# Mutations in a minibinder against an SCP2 domain-containing protein

The starting design was a 70-residue, three-helix minibinder directed at an SCP2 domain-containing protein from Pseudomonadota.

Target sequence: MTLPLETLKERAAGDALLARFALDFDCALLIGDGDTDWLVRITRGEVVQVTKGPFIMPKTDLRLRAASDTWSKFLAPVPPPGYHDLLALRRFRRIQIEGDIQLMSAYLFYLKRLFALLRA

Starting binder: DREFYRGMFRFKNYMTEEEFEEKLREMLDELEEYGDDPELAERIKEEIEDFVEIYREAQEDMARKRRRAQ

Modelled complex:
Amino acid sequence: MTLPLETLKERAAGDALLARFALDFDCALLIGDGDTDWLVRITRGEVVQVTKGPFIMPKTDLRLRAASDTWSKFLAPVPPPGYHDLLALRRFRRIQIEGDIQLMSAYLFYLKRLFALLRA
Amino acid sequence: DREFYRGMFRFKNYMTEEEFEEKLREMLDELEEYGDDPELAERIKEEIEDFVEIYREAQEDMARKRRRAQ
């Protein structure tokens, strides 16, 4: 299964939990699914654009990269142990997280909710 | 009013100690609620440890940036 990122903007629109986490969240988020990059633009907590790569030197605030198999396990309805949480993926070195760590920490729960919406 | 009130908080891009403590309390409350399930309790404990670690990394990064600005 590949990440259903093309539907993320629609899934995120009007989600009450996202609205609670991120009135000021502005982020150019790069998500790497194997060899395929996606750019998710978030403005004031709203997912305003989702674009499939490839990109040439994109400006990004955060970059979350993992193998497609890792994303498939993470997004399963009942993820295996160690694949259940974004930071569990980080602890076991199954995801590479680069960029603005202060922003990541401040909006961690927004990001967790965003990926939960992809599981639906 | 809400739009004005929200505009007053637009400049923040970090987690304050108060926000960290509130989130940590929420996770600890979840652990107490589900603590009788050993597998779930262990997952919640791991999530708490991971949250504390990334917060610490963010604070170290902030401190390093403040030292360079001086």

All structures and binding effects described here were computed and would need confirming by experiment. Target residues are labelled as such, and all others belong to the binder.

The binder sat mainly on its third helix. Phe51 and Ile54 met hydrophobic target residues, Glu46 and Asp50 formed salt bridges with target Arg91, and Glu57 formed one with target Arg90. Asp61 hydrogen-bonded to target Gln102, while the first two helices and their connecting loop added further contacts. Each mutant was built on, and compared with, the best design so far, called the template.

1. Phe51, which lay against target Leu108 and Phe109, was changed to Tyr, and Ala58, against target Ile101 and Gln102, to Leu. Bearing these mutations, the binder was predicted to bind far less strongly. It could not be placed reliably on the target. A hydroxyl may have suited the hydrophobic patch poorly, or leucine may have crowded position 58.

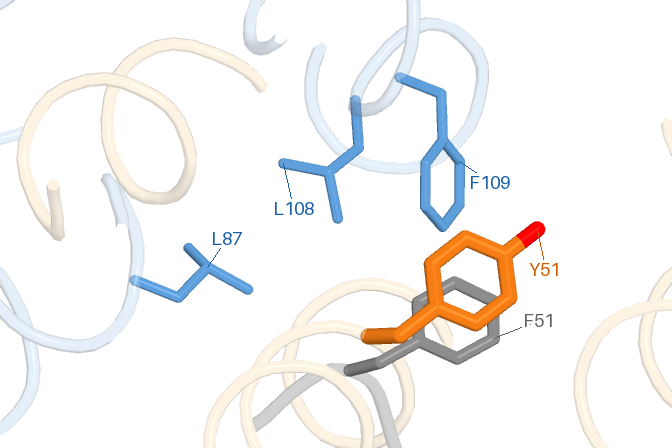
Phe51 to Tyr, overlaid on the template's pose near target Leu87, Leu108 and Phe109, with the old side chain gray, the new one orange and target residues blue. Only one of the repeated predictions is pictured each time, with dashes for its possible hydrogen bonds; some don't hold up in repeat predictions, and the text doesn't count them.

2. Glu26 in helix 2, without a steady contact, was changed to Leu, and Ile54, against target Leu87, Ile101 and Met104, to Leu. The mutant's predicted binding outperformed the template's, and it became the template. Leu54 kept those partners and added target Ser105 and Leu108, while Leu26 grazed target Arg20. Lys12 gained a salt bridge to target Asp26, and Lys23 reached target Phe21. Leucine's branching may have filled the hydrophobic site better, although neither mutation was tested alone.

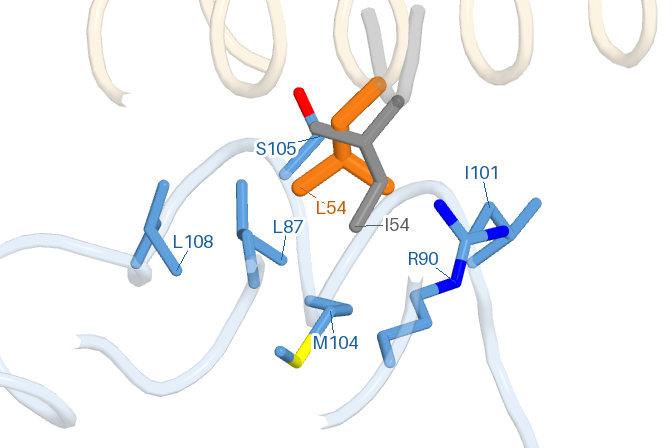
Ile54 to Leu among target Leu87, Arg90, Ile101, Met104, Ser105 and Leu108.

3. Arg6 in helix 1, now without a steady contact, was changed to Lys; Glu57, paired with target Arg90, to Met; and Ala58, against target Gln102, to Asn. The combination was computed to be unfavorable for binding and was dropped. Met57 lay against target Arg90, Ile97, Ile101 and Met104, and Asn58 hydrogen-bonded to target Ser105. However, the binder shifted and lost loop contacts at Lys12, Asn13 and Met15. The new contacts apparently did not repay these losses and that of the Glu57 salt bridge.

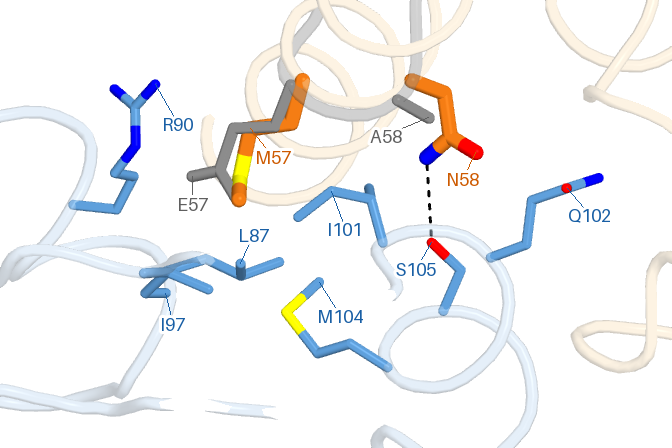
Glu57 to Met and Ala58 to Asn near target Arg90, Ile97, Ile101, Met104 and Ser105, with the earlier binder overlaid on the new pose.

4. Leu26, grazing target Arg20, was changed to Phe; Glu57, paired with target Arg90, to Ile; and Met62, at the edge of target Gln102, to Asn. In the prediction, this mutant looked like a large step backward. No dependable complex emerged. Loss of the charge facing target Arg90 was again a possible cause.

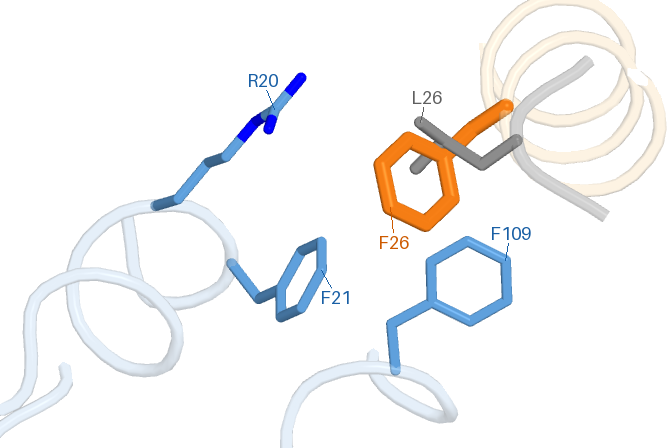
Leu26 to Phe near target Arg20, Phe21 and Phe109.

5. Three helix 3 residues were changed: Arg43, against target His84, to His; Asp50, touching target Leu87 and paired with target Arg91, to Gln; and Lys65, grazing target Gln102, to Arg. These mutations were predicted to strongly disfavor complex formation. The binder's placement became uncertain. Gln50 would have relieved the like-charge approach to target Asp85, but the salt bridge it gave up may have mattered more.

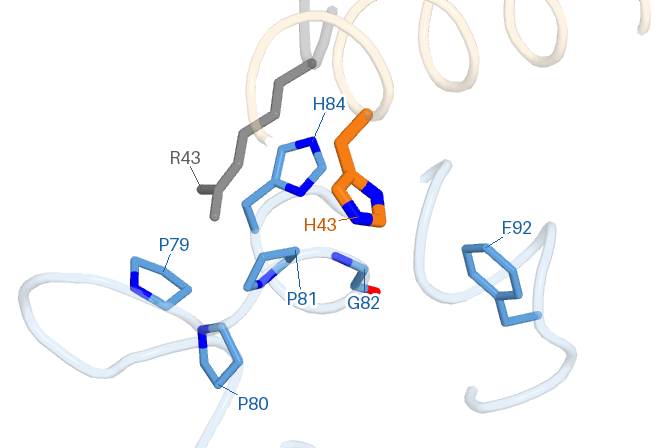
Arg43 to His near target Pro79, Pro80, Pro81, His84 and Phe92.

6. Leu26 was changed to Ile and Tyr55 in helix 3 to Leu; they had only brushed target Arg20 and Ser105, respectively. The computed outcome for binding was a steep decline. No reliable arrangement was found, which such light contacts did not explain.

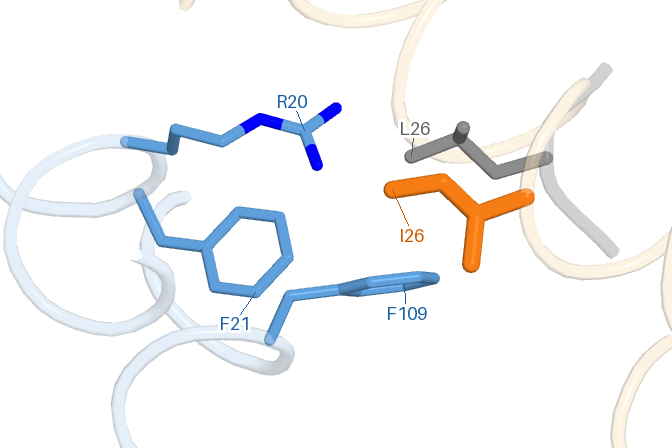
Leu26 to Ile near target Arg20, Phe21 and Phe109.

7. Lys23 in helix 2, against target Phe21 and Phe109, was changed to Trp; Leu26, grazing target Arg20, to Asp; and Glu46, paired with target Arg91, to Ser. With these mutations, the binder was expected to bind much less strongly. It had no well-defined position. Serine could not preserve the salt bridge, and added bulk or charge near the target's aromatic rings may also have hurt.

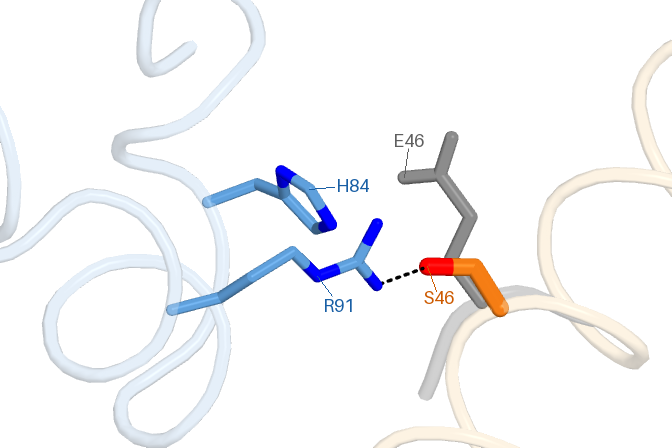
Glu46 to Ser near target His84 and Arg91.

8. Phe9 in the first loop and Leu40 in helix 3, neither with a steady contact, were each changed to Glu, and Met62, grazing target Gln102, to Leu. The mutant's modelled binding surpassed the template's, and all three mutations were carried forward. The glutamates made no steady contact and Leu62 still only grazed target Gln102, so the contacts did not account for the gain.

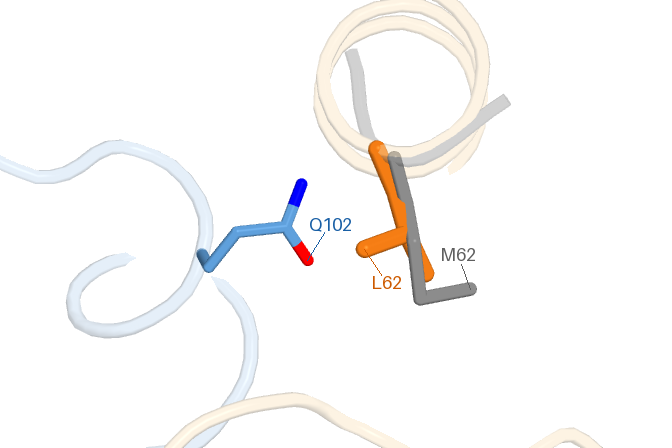
Met62 to Leu beside target Gln102.

9. Loop residues Arg10 and Thr16, then without steady contacts, were each changed to Pro, and Tyr55, brushing target Ser105, to Arg. The set was predicted to be favorable for binding and entered the template. Pro10 and Arg55 touched the target only lightly. Asn13 gained a hydrogen bond to target Asp100 and contact with target Gln102, and Lys23 hydrogen-bonded to the backbone of target Ala106. Lys12 lost its links to target Asp26 and Tyr107, and Lys23 left target Phe21. Proline restricts the backbone and may have settled the loop into a better arrangement.

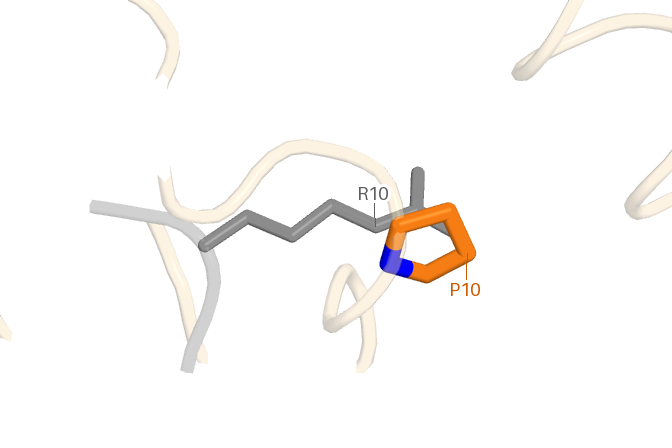
Arg10 to Pro, with the earlier binder overlaid on the new pose and no target residue close enough to draw.

10. Phe11 in the loop, grazing target Gln102, was changed to Gly; Glu46, paired with target Arg91, to Lys; and Arg55, brushing target Ser105, to Met. This mutant looked like a major setback in the model and was discarded. Met55 rested on target Ser105, and Lys46 touched target Arg91 without a salt bridge. Despite gains elsewhere, Asn13 lost target Asp100, Gln102 and Leu103. Charge reversal and a glycine-loosened loop were both plausible causes.

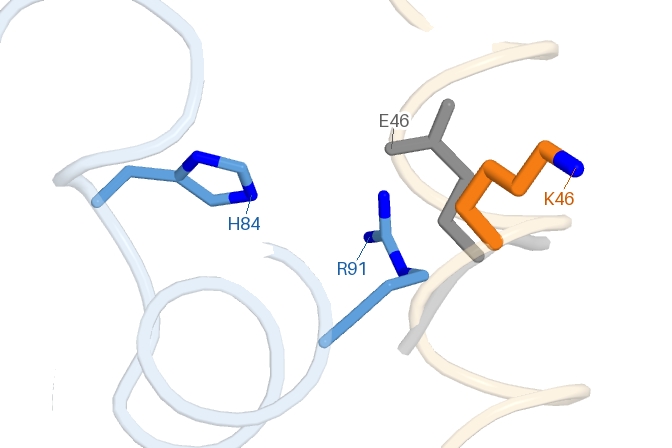
Glu46 to Lys near target His84 and Arg91.

11. Asp50, paired with target Arg91, was changed to Asn; Leu54, against target Leu87, Ile101, Met104 and Ser105, to Phe; and Leu62, grazing target Gln102, to Lys. The prediction was that these mutations heavily disfavored complex formation. No trustworthy placement remained. Asparagine kept aspartate's size but not its charge, and phenylalanine may have overfilled the site at position 54.

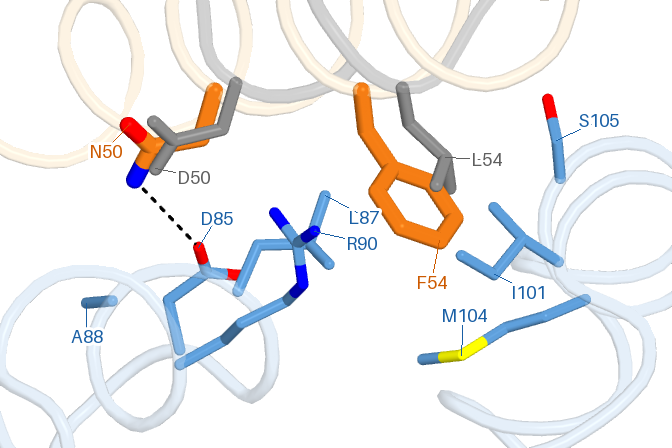
Leu54 to Phe and Asp50 to Asn near target Asp85, Leu87, Arg90, Ile101, Met104 and Ser105.

12. Met27 in helix 2, against target Phe109, was changed to His; Asp50, paired with target Arg91, to His; and Phe51, against target Leu108 and Phe109, to Asn. The predicted result was a sharp decline in binding. The complex was poorly defined, probably because polar groups replaced two hydrophobic partners of target Phe109 while a salt bridge was removed.

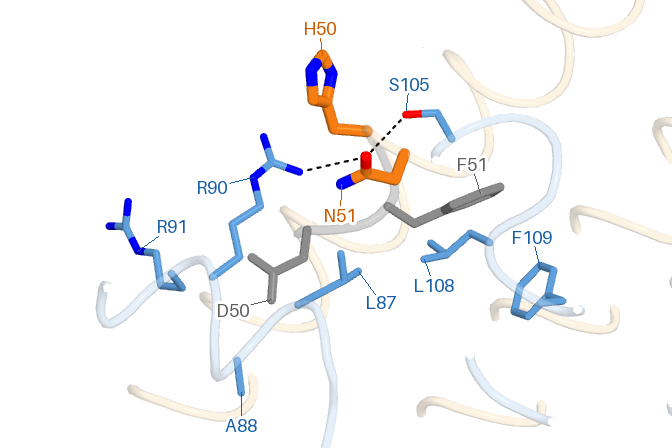
Phe51 to Asn and Asp50 to His near target Leu87, Arg90, Arg91, Leu108 and Phe109.

13. Asp50 and Glu57, paired with target Arg91 and Arg90, were changed to Phe and Asn, respectively, and Ala58, against target Gln102, to Tyr. Carrying these mutations, the binder was computed to bind far more weakly. It found no dependable position. Two salt bridges had been forfeited, and tyrosine may have been too large for position 58.

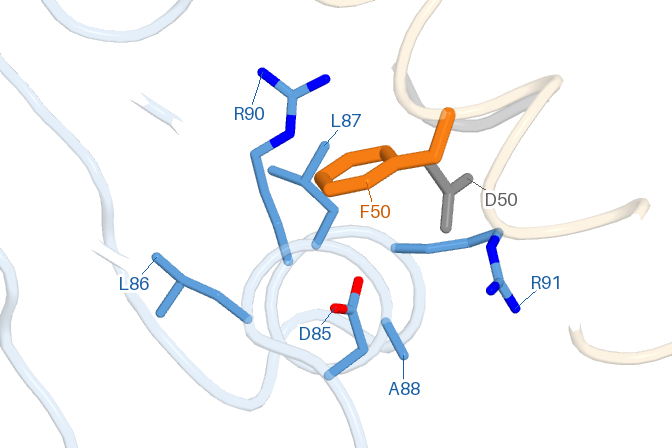
Asp50 to Phe, overlaid on the template's pose near target Asp85, Leu87, Arg90 and Arg91.

14. Arg2 in helix 1 was changed to Glu, Arg25 in helix 2 to Gln, and Gly35 in the second loop to Ala; none had a steady contact. The mutant's predicted binding roughly paralleled that of the template, which was retained. The new residues likewise made no steady contact, consistent with the neutral result.

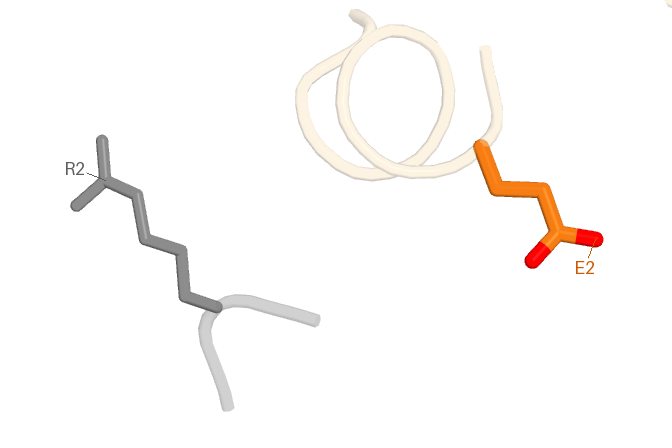
Arg2 to Glu, with the earlier binder overlaid on the new pose and no target residue close enough to draw.

15. Asn13, hydrogen-bonded to target Asp100 and touching target Gln102 and Leu103, was changed to Arg; Glu57, paired with target Arg90, to Ala; and Lys65, grazing target Asp100 and Gln102, to Arg. The combination was modelled as highly unfavorable for binding and was set aside. Arg13 lay on target Tyr107 instead, while Ala57 and Arg65 made only glancing contacts. Phe51 lost target Phe109 and Leu54 lost target Ile101, suggesting that removing two polar anchors had disturbed the hydrophobic center.

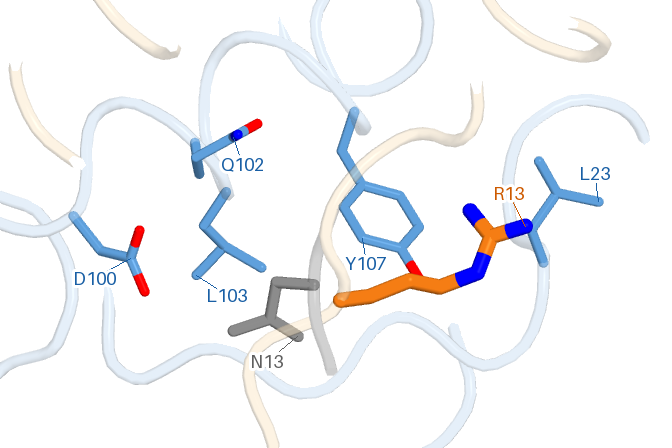
Asn13 to Arg near target Leu23, Asp100, Gln102, Leu103 and Tyr107.

16. Arg55, brushing target Ser105, was changed to Leu, and Leu62, grazing target Gln102, to Met. Computationally, this mutant looked like a long step backward. The binder could not be positioned with confidence. Earlier templates had tolerated Met62, so suspicion fell on Leu55, also present in mutant 6. Position 55 may have preferred a long side chain with a polar tip.

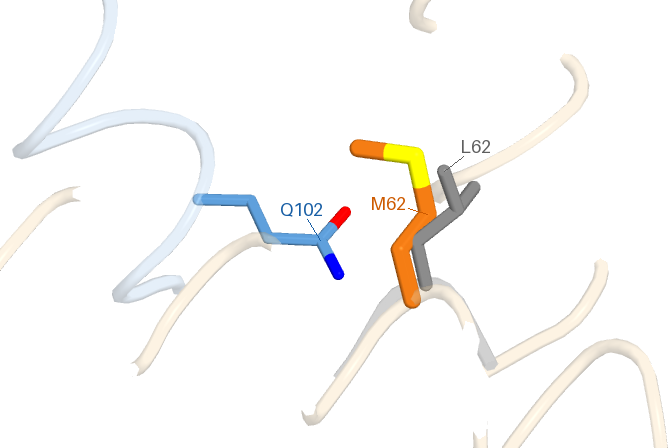
Leu62 to Met beside target Gln102.

17. Asn13, against target Asp100, Gln102 and Leu103, and Phe51, against target Leu108 and Phe109, were each changed to Trp. The pair was expected to greatly disfavor complex formation. No convincing complex was obtained. The large indole ring may have been hard to accommodate at either site.

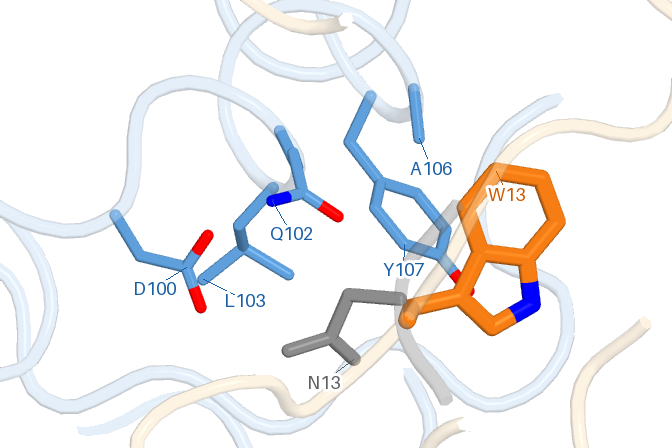
Asn13 to Trp near target Asp100, Gln102, Leu103, Ala106 and Tyr107.

18. Arg25 was changed to Gln, Gly35 to Ala, and Arg66 in helix 3 to Leu; none had a steady contact. The predicted outcome for binding was an improvement, and the mutant became the template. The new residues made no steady contact either, leaving the cause unclear. Mutant 14 had shared Gln25 and Ala35, so the difference pointed to adding Leu66, keeping Arg2, or both.

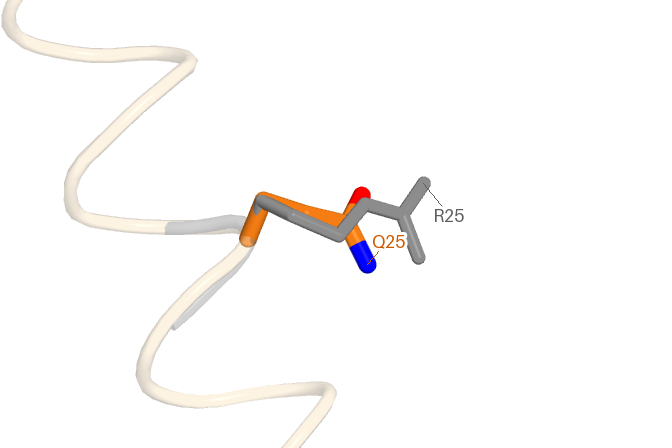
Arg25 to Gln, with no target residue close enough to draw.

19. Tyr14 in the loop, against target Gln102, was changed to Ser; Leu26, now against target Phe109, to Gln; and Asp50, paired with target Arg91, to Tyr. Bearing these mutations, the binder was predicted to bind much more weakly. Its position was unresolved, as in every mutant lacking Asp50, though reduced packing at positions 14 and 26 may have contributed.

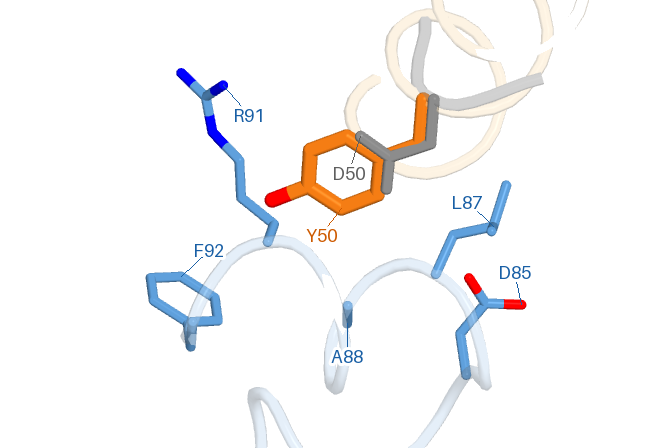
Asp50 to Tyr near target Asp85, Leu87, Ala88, Arg91 and Phe92.

The best design overall was mutant 18, which combined the mutations of mutants 2, 8, 9 and 18. Its modelled interface was well defined, and it was predicted to bind far better than the starting design. In it, Arg2 hydrogen-bonded to target Tyr107 and Arg6 paired with target Asp26.

Final binder: DREFYRGMEPFKNYMPEEEFEEKLQLMLDELEEYADDPEEAERIKEEIEDFVELRREAQEDLARKLRRAQ

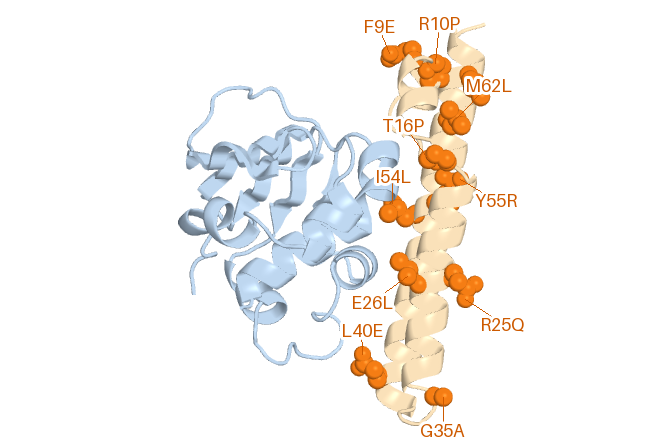
The final complex, with the target pale blue, the binder pale orange and side chains that differ from the start shown as orange spheres.

Because mutations always came in groups, single-position preferences remained inferences. The predictions favored a hydrophobic center of closely matched size: Leu54 against target Leu87, Ile101 and Met104, and Phe51, Leu26 and Met27 around target Phe109. Beside it, they favored acidic side chains at positions 46, 50 and 57 facing target Arg91 and Arg90, even with target Asp85 nearby. They also favored Asn13 hydrogen-bonded to target Asp100 from a proline-containing loop, a small Ala58 against target Gln102, and a polar-tipped residue at position 55. They argued against neutralizing or reversing those three acidic residues, enlarging positions 13, 51, 54 or 58, and placing polar groups against target Phe109.